# Shaping a nanobody for a bacterial response regulator

How can a binder cover exposed aromatic and aliphatic side chains while also satisfying the amides, charges and backbone groups among them? That is the problem posed by this site, a patch of helices and loops on a response regulator from an Ignavibacteria bacterium. None of these nanobodies was made or assayed, so all structures and outcomes are computed.

Target sequence: MKRKKILLVEDEKAIQILIVYNLKKFGLEVELKENAESALEYLNHQTDYPDLIISDVLLPGMNGVNFCKVLKNTSEISEIPFILLSSVDYDFYRDGAASAGADLFMTKPFRIKDFLNAINELGIN

Starting nanobody: EVQLVESGGGLVQPGGSLRLSCAASGRIDNIDDMGWYRQAPGKGRELVAGIFVGIDFTGYADSVKGRFTISRDNAKNTLYLQMNSLRPEDTAVYYCAFRVNYYSGSSPGYTIYWGQGTLVTVSS

Here is the predicted structure of the unmutated complex.
Amino acid sequence: MKRKKILLVEDEKAIQILIVYNLKKFGLEVELKENAESALEYLNHQTDYPDLIISDVLLPGMNGVNFCKVLKNTSEISEIPFILLSSVDYDFYRDGAASAGADLFMTKPFRIKDFLNAINELGIN
Amino acid sequence: EVQLVESGGGLVQPGGSLRLSCAASGRIDNIDDMGWYRQAPGKGRELVAGIFVGIDFTGYADSVKGRFTISRDNAKNTLYLQMNSLRPEDTAVYYCAFRVNYYSGSSPGYTIYWGQGTLVTVSS
């Protein structure tokens, strides 16, 4: 069975290292981008899309909520599960994420076990 | 350089209403989100109401839902906060903020324009 692939959009180096390490240890491939614009460029050149997209809400340039909405309005990509991460738990962000079609909203810091469980429950393992 | 100017604050009795305005001094393109924040004495700044422009979503803090309404005049880049049924705990300095995307060279970024604040006092 082909290894599942994650597109991770995260601009903070420490968080990148932590997430990438644990995803790879969990048996997943990871494509890392530091902003939504480069992630969109990457996706436009793919015929083999990622199985899960994980993005921060707050990014340089386009925010993750807008990014999520763009992808959910793109027919070939709309069915890919989308997790939004946020360092703040404002109702505005959580409700905006839901309105954009995000499959899950998680606050940082999170326990690695809870993060991996959430990915497993989305059928990614 | 663009400046945001809040107006409409003041002293009001509990149960009263105020309408806050936030006007930009110039044209702002590429607004990603807009919001009203407040800061009571001795407390941190909190988001009260916001608009995600790209998805046309408006949201509120639970403490103000049903009482406050955020709105925008797109043509004038003016943000409003209609505040009804005011309570003493709504007393704070209110700030507007516009988060604006930009590209500098090959890298995207953002800047946040903040207003200077307008005081709202709800006194029993």
């Amino acid at each position: 069975m082909k290894r599942k692939k994650i597109l991770l959009v995260e601009d903070e180096k420490a968080i990148q290292i932590l997430i990438v390490y644990n995803l790879k240890k969990f048996g997943l491939e990871v494509e890392l981008k530091e902003n939504a614009e480069s992630a969109l460029e990457y996706l436009n050149h793919q015929t083999d899309y990622p199985d899960l997209i994980i993005s921060d809400v707050l990014l340089p340039g386009m925010n993750g909520v807008n990014f999520c909405k763009v992808l959910k309005n793109t027919s070939e990509i709309s069915e890919i599960p989308f997790i939004l991460l946020s360092s703040v738990d404002y109702d505005f962000y959580r409700d905006g994420a839901a309105s954009a079609g995000a499959d899950l909203f998680m606050t940082k810091p999170f326990r690695i076990k809870d993060f991996l469980n959430a990915i497993n429950e989305l059928g990614i393992n | 350089e663009v400046q945001l100017v809040e107006s409409g604050g003041g002293l009001v009795q509990p149960g009263g209403s105020l309408r806050l305005s936030c006007a930009a001094s110039g044209r702002i393109d590429n607004i990603d989100d807009m919001g009203w924040y407040r800061q009571a004495p001795g407390k941190g700044r909190e988001l009260v109401a916001g608009i995600f422009v790209g998805i046309d979503f408006t949201g509120y803090a639970d403490s103000v839902k049903g009482r406050f309404t955020i709105s925008r005049d797109n043509a004038k880049n003016t943000l409003y906060l209609q505040m009804n049924s005011l309570r003493p705990e709504d007393t704070a300095v209110y700030y507007c903020a516009f988060r604006v995307n930009y590209y500098s060279g090959s890298s995207p970024g953002y800047t946040i324009y903040w207003g200077q604040g307008t005081l709202v006092t709800v006194s029993s």

Residues are numbered sequentially along each chain, not by an antibody scheme. Mutations are always in the nanobody, and each mutant is compared with the template, the best design so far.

## Mutant 1

What happens when Gly59→Pro in CDR2 joins Tyr103→Pro and Gly109→Ser in CDR3?

The combination is predicted to be severely damaging. In the template, Gly59 grazes target Phe92, Tyr103 rests on target Glu37, and Gly109 makes a backbone hydrogen bond with target Gly61. The mutant has no reliable binding pose. Prolines restrict the backbone, but no single mutation can be blamed.

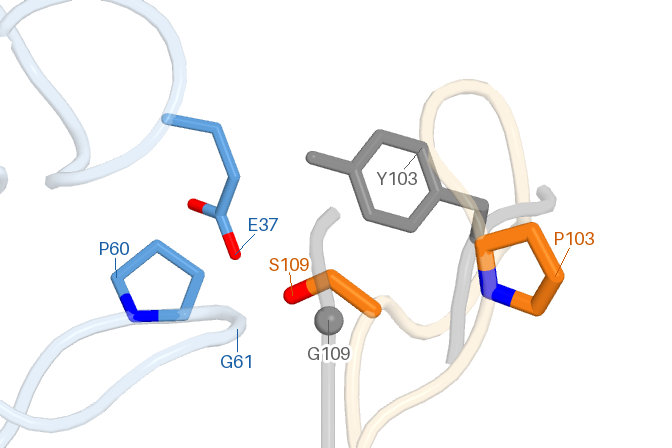
Gly109→Ser and Tyr103→Pro, overlaid on the earlier pose by target Glu37, Pro60 and Gly61, with old side chains gray, new ones orange and target residues blue. Only one of the repeated predictions is pictured each time, with dashes for its possible hydrogen bonds; some don't hold up in repeat predictions, and the text doesn't count them.

## Mutant 2

How does Gly50→Asn in CDR2 fare?

It is expected to hurt badly. Gly50 lies just within reach of target Phe92, and with asparagine the model settles on no convincing complex. There may be too little room beside the ring.

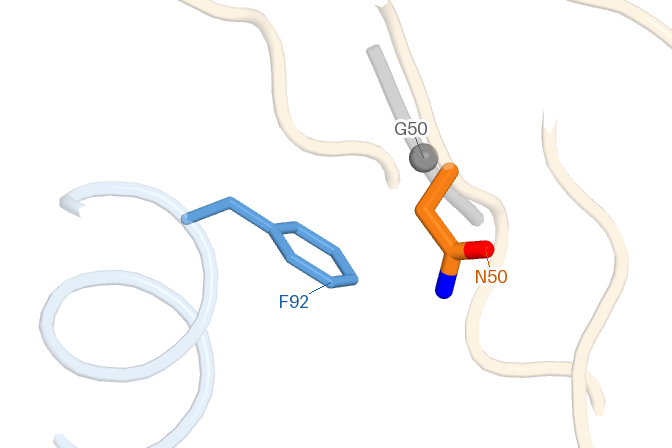
Gly50→Asn beside target Phe92.

## Mutant 3

What does Gly59→Arg do in CDR2?

This mutant comes out far behind in the prediction. Target Asp91 and Asp95 are nearby, yet no dependable pose emerges. Any charge attraction is probably outweighed by bulk where glycine only brushed target Phe92.

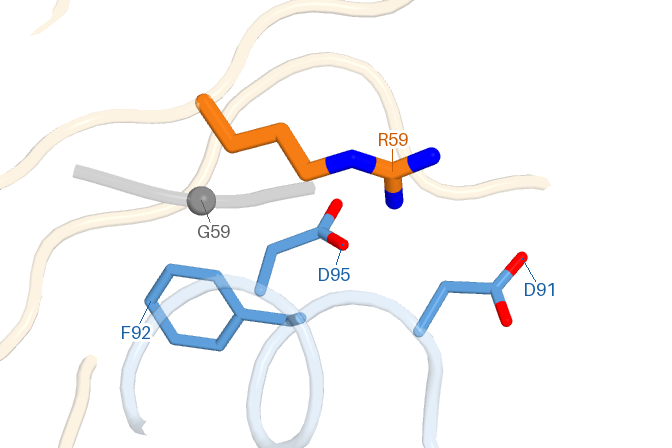
Gly59→Arg near target Asp91, Phe92 and Asp95.

## Mutant 4

What follows from Phe57→Gln in CDR2?

Heavy damage is predicted. The ring lies along a target helix, against Phe92, Asp95, Gly96 and Ser99, whereas the glutamine mutant cannot be placed with confidence. A flexible amide seems a poor substitute for a flat, nonpolar face.

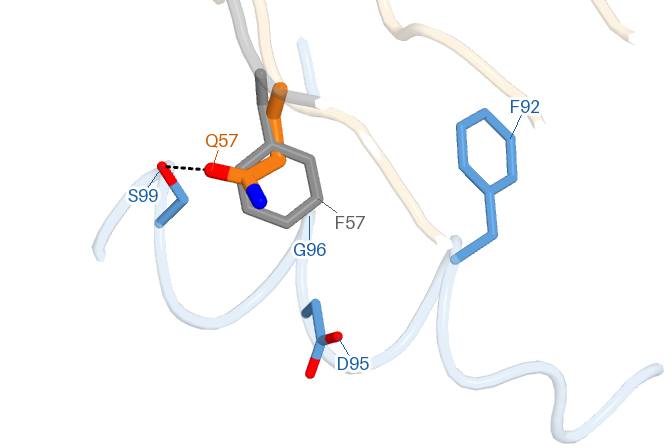
Phe57→Gln with target Phe92, Asp95, Gly96 and Ser99.

## Mutant 5

Where does Ile55→Ser in CDR2 leave the design?

It falls behind in the prediction. Isoleucine contacts target Val65 and Lys69, and serine keeps only Lys69. Positions 55 and 32 gain backbone hydrogen bonds to target Asn66, but these apparently cannot replace the hydrophobic cover on Val65.

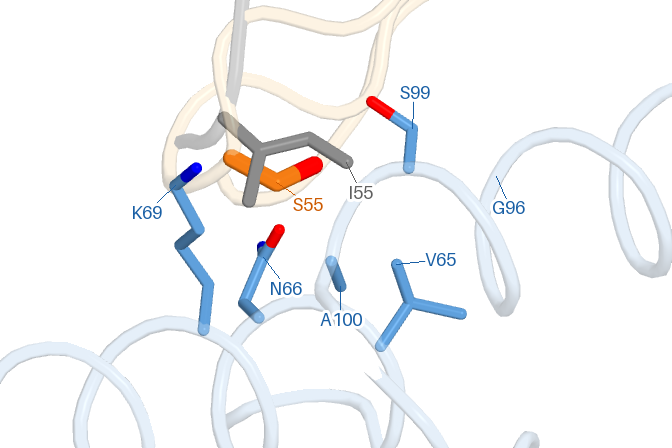
Ile55→Ser near target Val65, Asn66 and Lys69.

## Mutant 6

What is the effect of Asp33→Pro in CDR1?

It is predicted to be advantageous and becomes the template. Aspartate hardly reaches target Asn63, while proline sits against target Phe92. Nanobody Tyr37 now meets target Tyr90 and nanobody Arg99 meets target Leu58, although Asp32 loses its packing on target Asn63. A rigid, nonpolar ring plausibly suits this hydrophobic spot better than a charge.

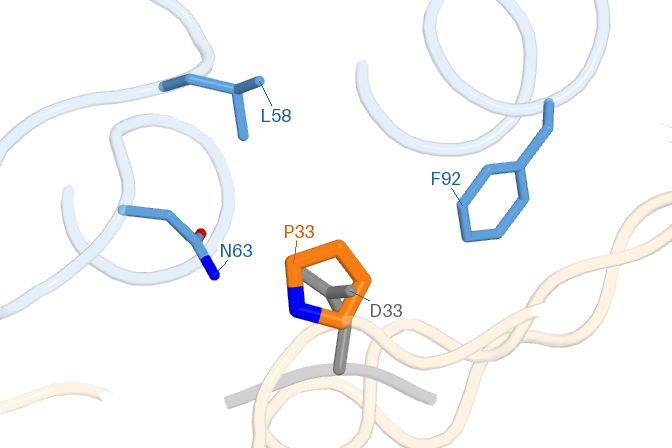
Asp33→Pro with target Leu58, Asn63 and Phe92.

## Mutant 7

How does Gly54→Ser in CDR2 work alongside Arg99→Lys and Asn101→Ser in CDR3?

The trio is expected to help, and all three mutations enter the template. Ser54 leans on target Asn66, which glycine scarcely touched. Lys99 keeps arginine's contact with target Leu58 and its hydrogen bond to the Leu59 backbone, adding another to Asn63. Ser101 keeps asparagine's contact with target Gly61 and also bonds to its backbone.

Elsewhere, Phe52 reaches target Val57, Ile55 gains a backbone hydrogen bond to target Lys69, and Asp32 trades a bond to target Asn66 for a backbone bond to Asn63. Better polar pairing may explain the gain, but the credit belongs to the group.

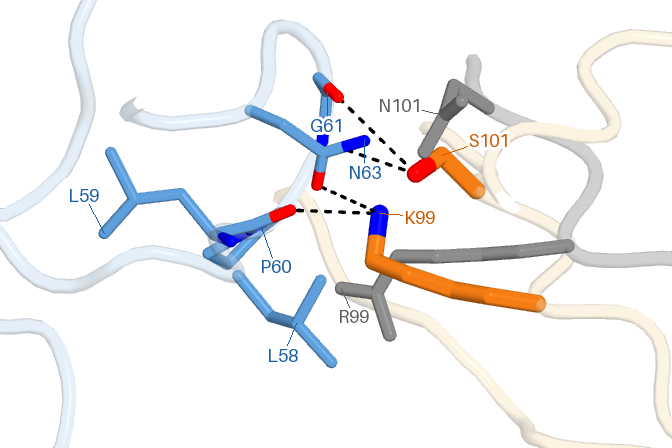
Arg99→Lys and Asn101→Ser along target Leu58 to Gly61 and Asn63.

## Mutant 8

What comes of Ser54→Gln in CDR2 with Tyr103→His and Tyr110→Glu in CDR3?

The prediction puts this mutant far behind. Gln54 adds a hydrogen bond to target Asn66, but neither His103 nor Glu110 holds a steady contact. Tyr103 had bonded to target Glu37, and Tyr110 had covered target Leu59 and Pro60, a nonpolar surface likely ill suited to a carboxylate.

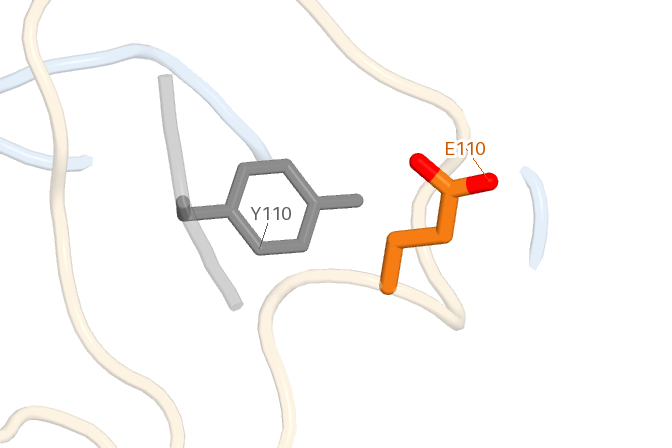
Tyr110→Glu, with the old binder overlaid on the new pose and no target residue close enough to draw.

## Mutant 9

What about Gly50→Met and Ile51→Trp in CDR2, plus Tyr110→Met in CDR3?

Together they are expected to hurt considerably. Met110 preserves the contacts with target Leu59 and Pro60. Met50 presses on target Phe92, while Trp51 loses isoleucine's faint touch there. Nanobody Pro33, Tyr37 and Phe52 part from target Phe92, Tyr90 and Gly96 respectively, suggesting that added bulk displaces neighbours.

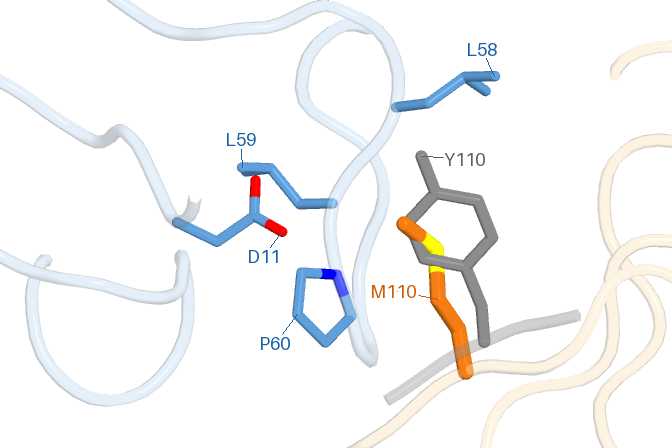
Tyr110→Met near target Asp11, Leu58, Leu59 and Pro60.

## Mutant 10

What results from Ile55→Phe and Gly59→Ile in CDR2 with Lys99→Tyr in CDR3?

The set is predicted to be very damaging, and the nanobody docks differently. Position 55 leaves target Val65, Asn66 and Lys69 for Met62 and Val70. Ile59 meets target Phe92 and Gly96, and Tyr99 exchanges lysine's hydrogen bonds for contact with target Phe92 and Tyr93. The larger side chains may not fit the original arrangement.

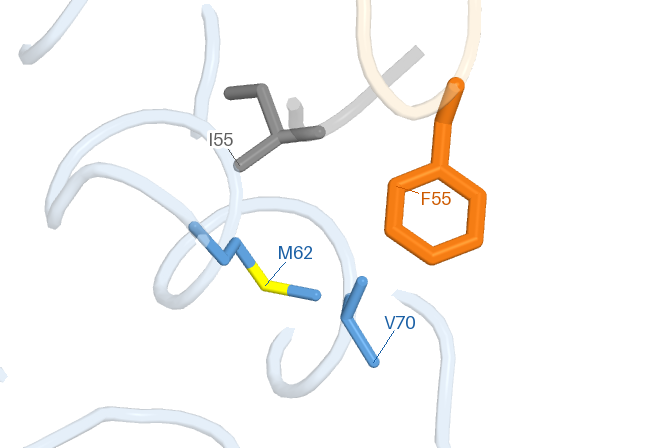
Ile55→Phe by target Met62 and Val70, with the old binder overlaid on the new pose.

## Mutant 11

How does the design respond to Asp32→Asn in CDR1?

It comes out far behind in the prediction. The backbone hydrogen bond to target Asn63 survives, but the side-chain bond disappears, perhaps because an amide is a weaker acceptor than a carboxylate. In the framework, Asp62 loses its backbone bond to target Asp91, and Lys65 its salt bridge with target Asp95.

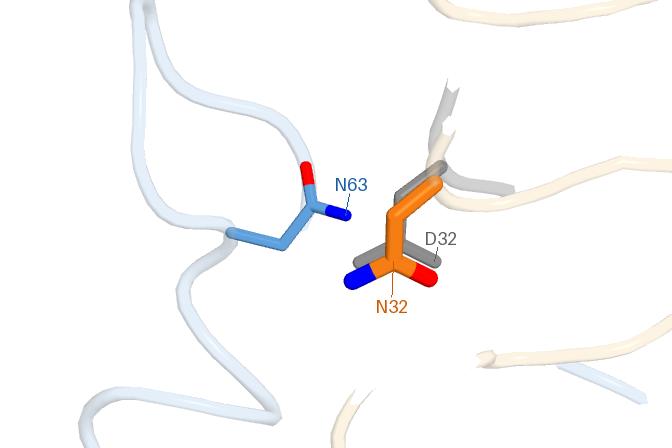
Asp32→Asn beside target Asn63.

## Mutant 12

What do Ile51→Trp, Ile55→Tyr and Phe57→Asn do together in CDR2?

Severe damage is predicted, with no trustworthy pose. Ile51 only skims target Phe92, but Ile55 and Phe57 cover the target helices bearing Val65 and Phe92. Losing the ring at 57 could suffice, as mutant 4 suggests, though the effects are not separated here.

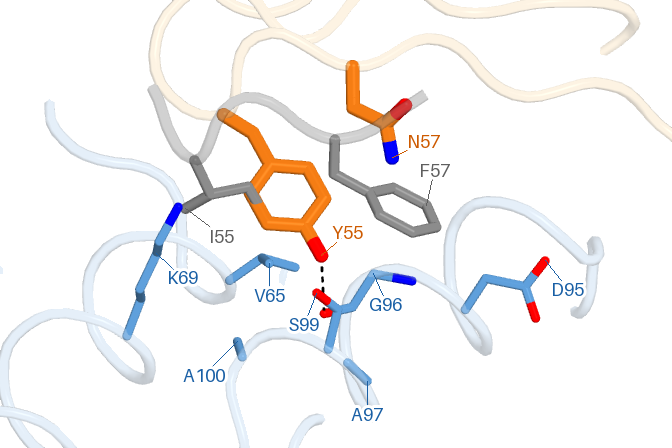
Ile55→Tyr and Phe57→Asn near target Val65, Lys69, Asp95, Gly96 and Ser99.

## Mutant 13

How do Pro33→Asp in CDR1, Phe52→Leu in CDR2 and Ile112→Leu in CDR3 combine?

They are expected to hurt greatly. Asp33 bonds to target Asn63 but abandons Leu58 and Phe92. Phe52 had spanned target Val57, Val65, Phe92, Tyr93 and Gly96, of which leucine retains only Phe92. Position 112 has no steady contact either way, so thinner hydrophobic packing at 33 and 52 is the likelier cause.

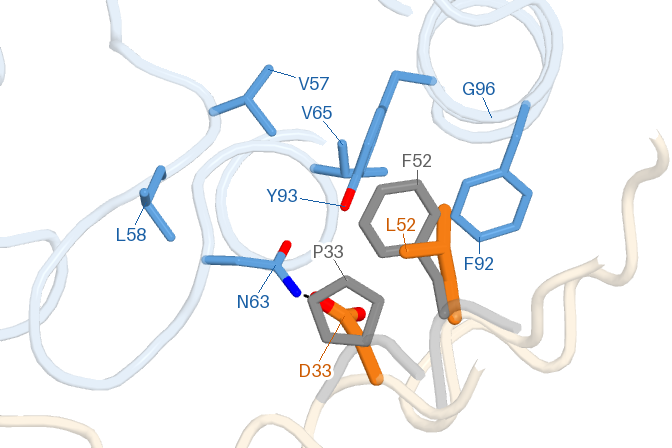
Phe52→Leu and Pro33→Asp among target Val57, Leu58, Asn63, Val65, Phe92 and Tyr93.

## Mutant 14

What is the outcome of Phe52→Tyr and Gly59→Ser in CDR2 with Tyr110→Met in CDR3?

This mutant comes out behind in the prediction. Met110 still covers target Leu59 and Pro60, and Ser59 adds packing on target Phe92 and a hydrogen bond to Asp95. However, Tyr52 loses target Val57 and Tyr93, and nanobody Phe57 slips off target Phe92. The added hydroxyls may crowd the aromatic cluster.

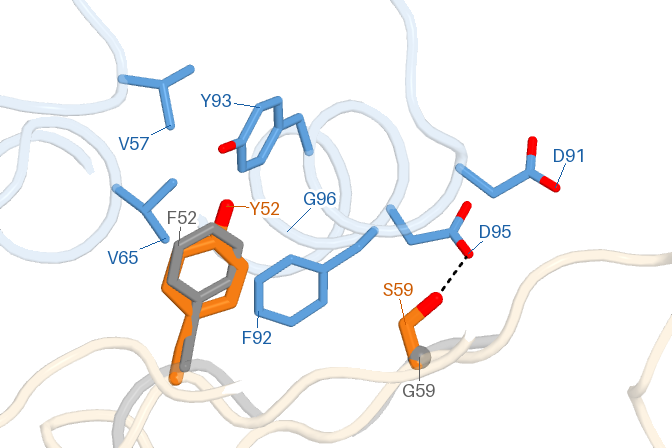
Phe52→Tyr and Gly59→Ser near target Val57, Val65, Phe92, Tyr93 and Asp95.

## Mutant 15

What does Lys99→Asp change in CDR3?

A large penalty is predicted, making this mutation damaging. Aspartate only grazes target Leu58 and loses lysine's hydrogen bonds to the target's Leu59 backbone and Asn63. It presumably lacks both the reach and the donor group required.

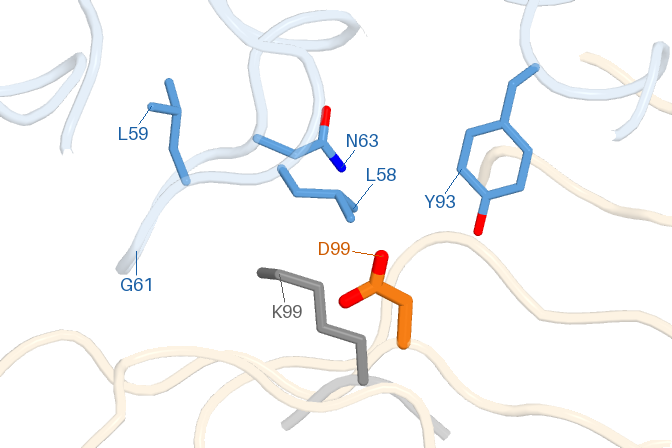
Lys99→Asp near target Leu58, Leu59, Gly61, Asn63 and Tyr93.

## Mutant 16

How does Gly59→Asn in CDR2 compare?

It is expected to hurt badly. Asparagine packs on target Phe92, which glycine merely brushed, and bonds to target Asp95. Yet the framework links from Asp62 to target Asp91 and from Lys65 to target Asp95 vanish. A side chain here seems to disrupt more than it adds.

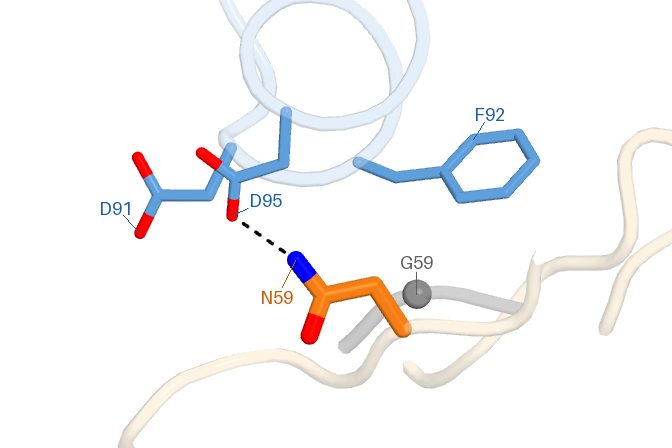
Gly59→Asn with target Asp91, Phe92 and Asp95.

## What this target wants

Mutant 7 is the best design, carrying Asp33→Pro, Gly54→Ser, Arg99→Lys and Asn101→Ser. It comes out far ahead of the start in the prediction, with a confidently modelled interface.

Final nanobody: EVQLVESGGGLVQPGGSLRLSCAASGRIDNIDPMGWYRQAPGKGRELVAGIFVSIDFTGYADSVKGRFTISRDNAKNTLYLQMNSLRPEDTAVYYCAFKVSYYSGSSPGYTIYWGQGTLVTVSS

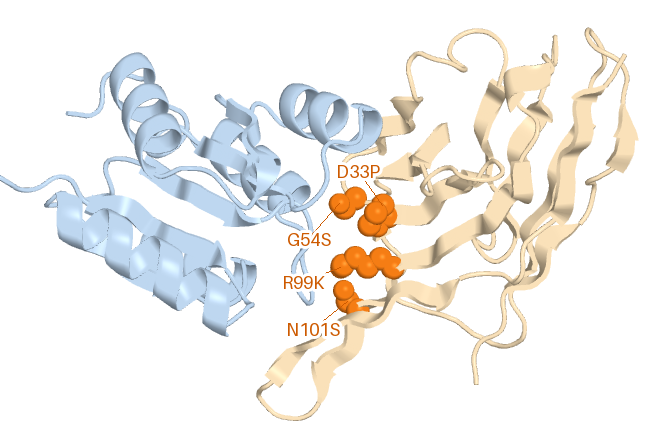
The final complex, with the target pale blue, the nanobody pale orange and the side chains that differ from the start as orange spheres.

The predictions favor a nonpolar cradle for target Phe92, built from nanobody Pro33, Leu47, Phe52 and Phe57. Around it, Ile55 covers target Val65, Tyr37 meets target Tyr90, and Tyr110 lies on target Leu59 and Pro60.

At the polar rim, they favor a carboxylate at nanobody position 32 for target Asn63 and a long hydrogen-bond donor at 99 for the target's Leu59 backbone. The serines at 54 and 101 are supported only together with Lys99. The model also pairs nanobody Tyr103 with target Glu37, and nanobody Lys65 with target Asp95.

In the nanobody, the predictions argue against side chains at Gly50 and Gly59, polar replacements for Ile55 or Phe57, and an acid at 99. A new hydrogen bond is not expected to help if it costs the packing or framework contacts already in place.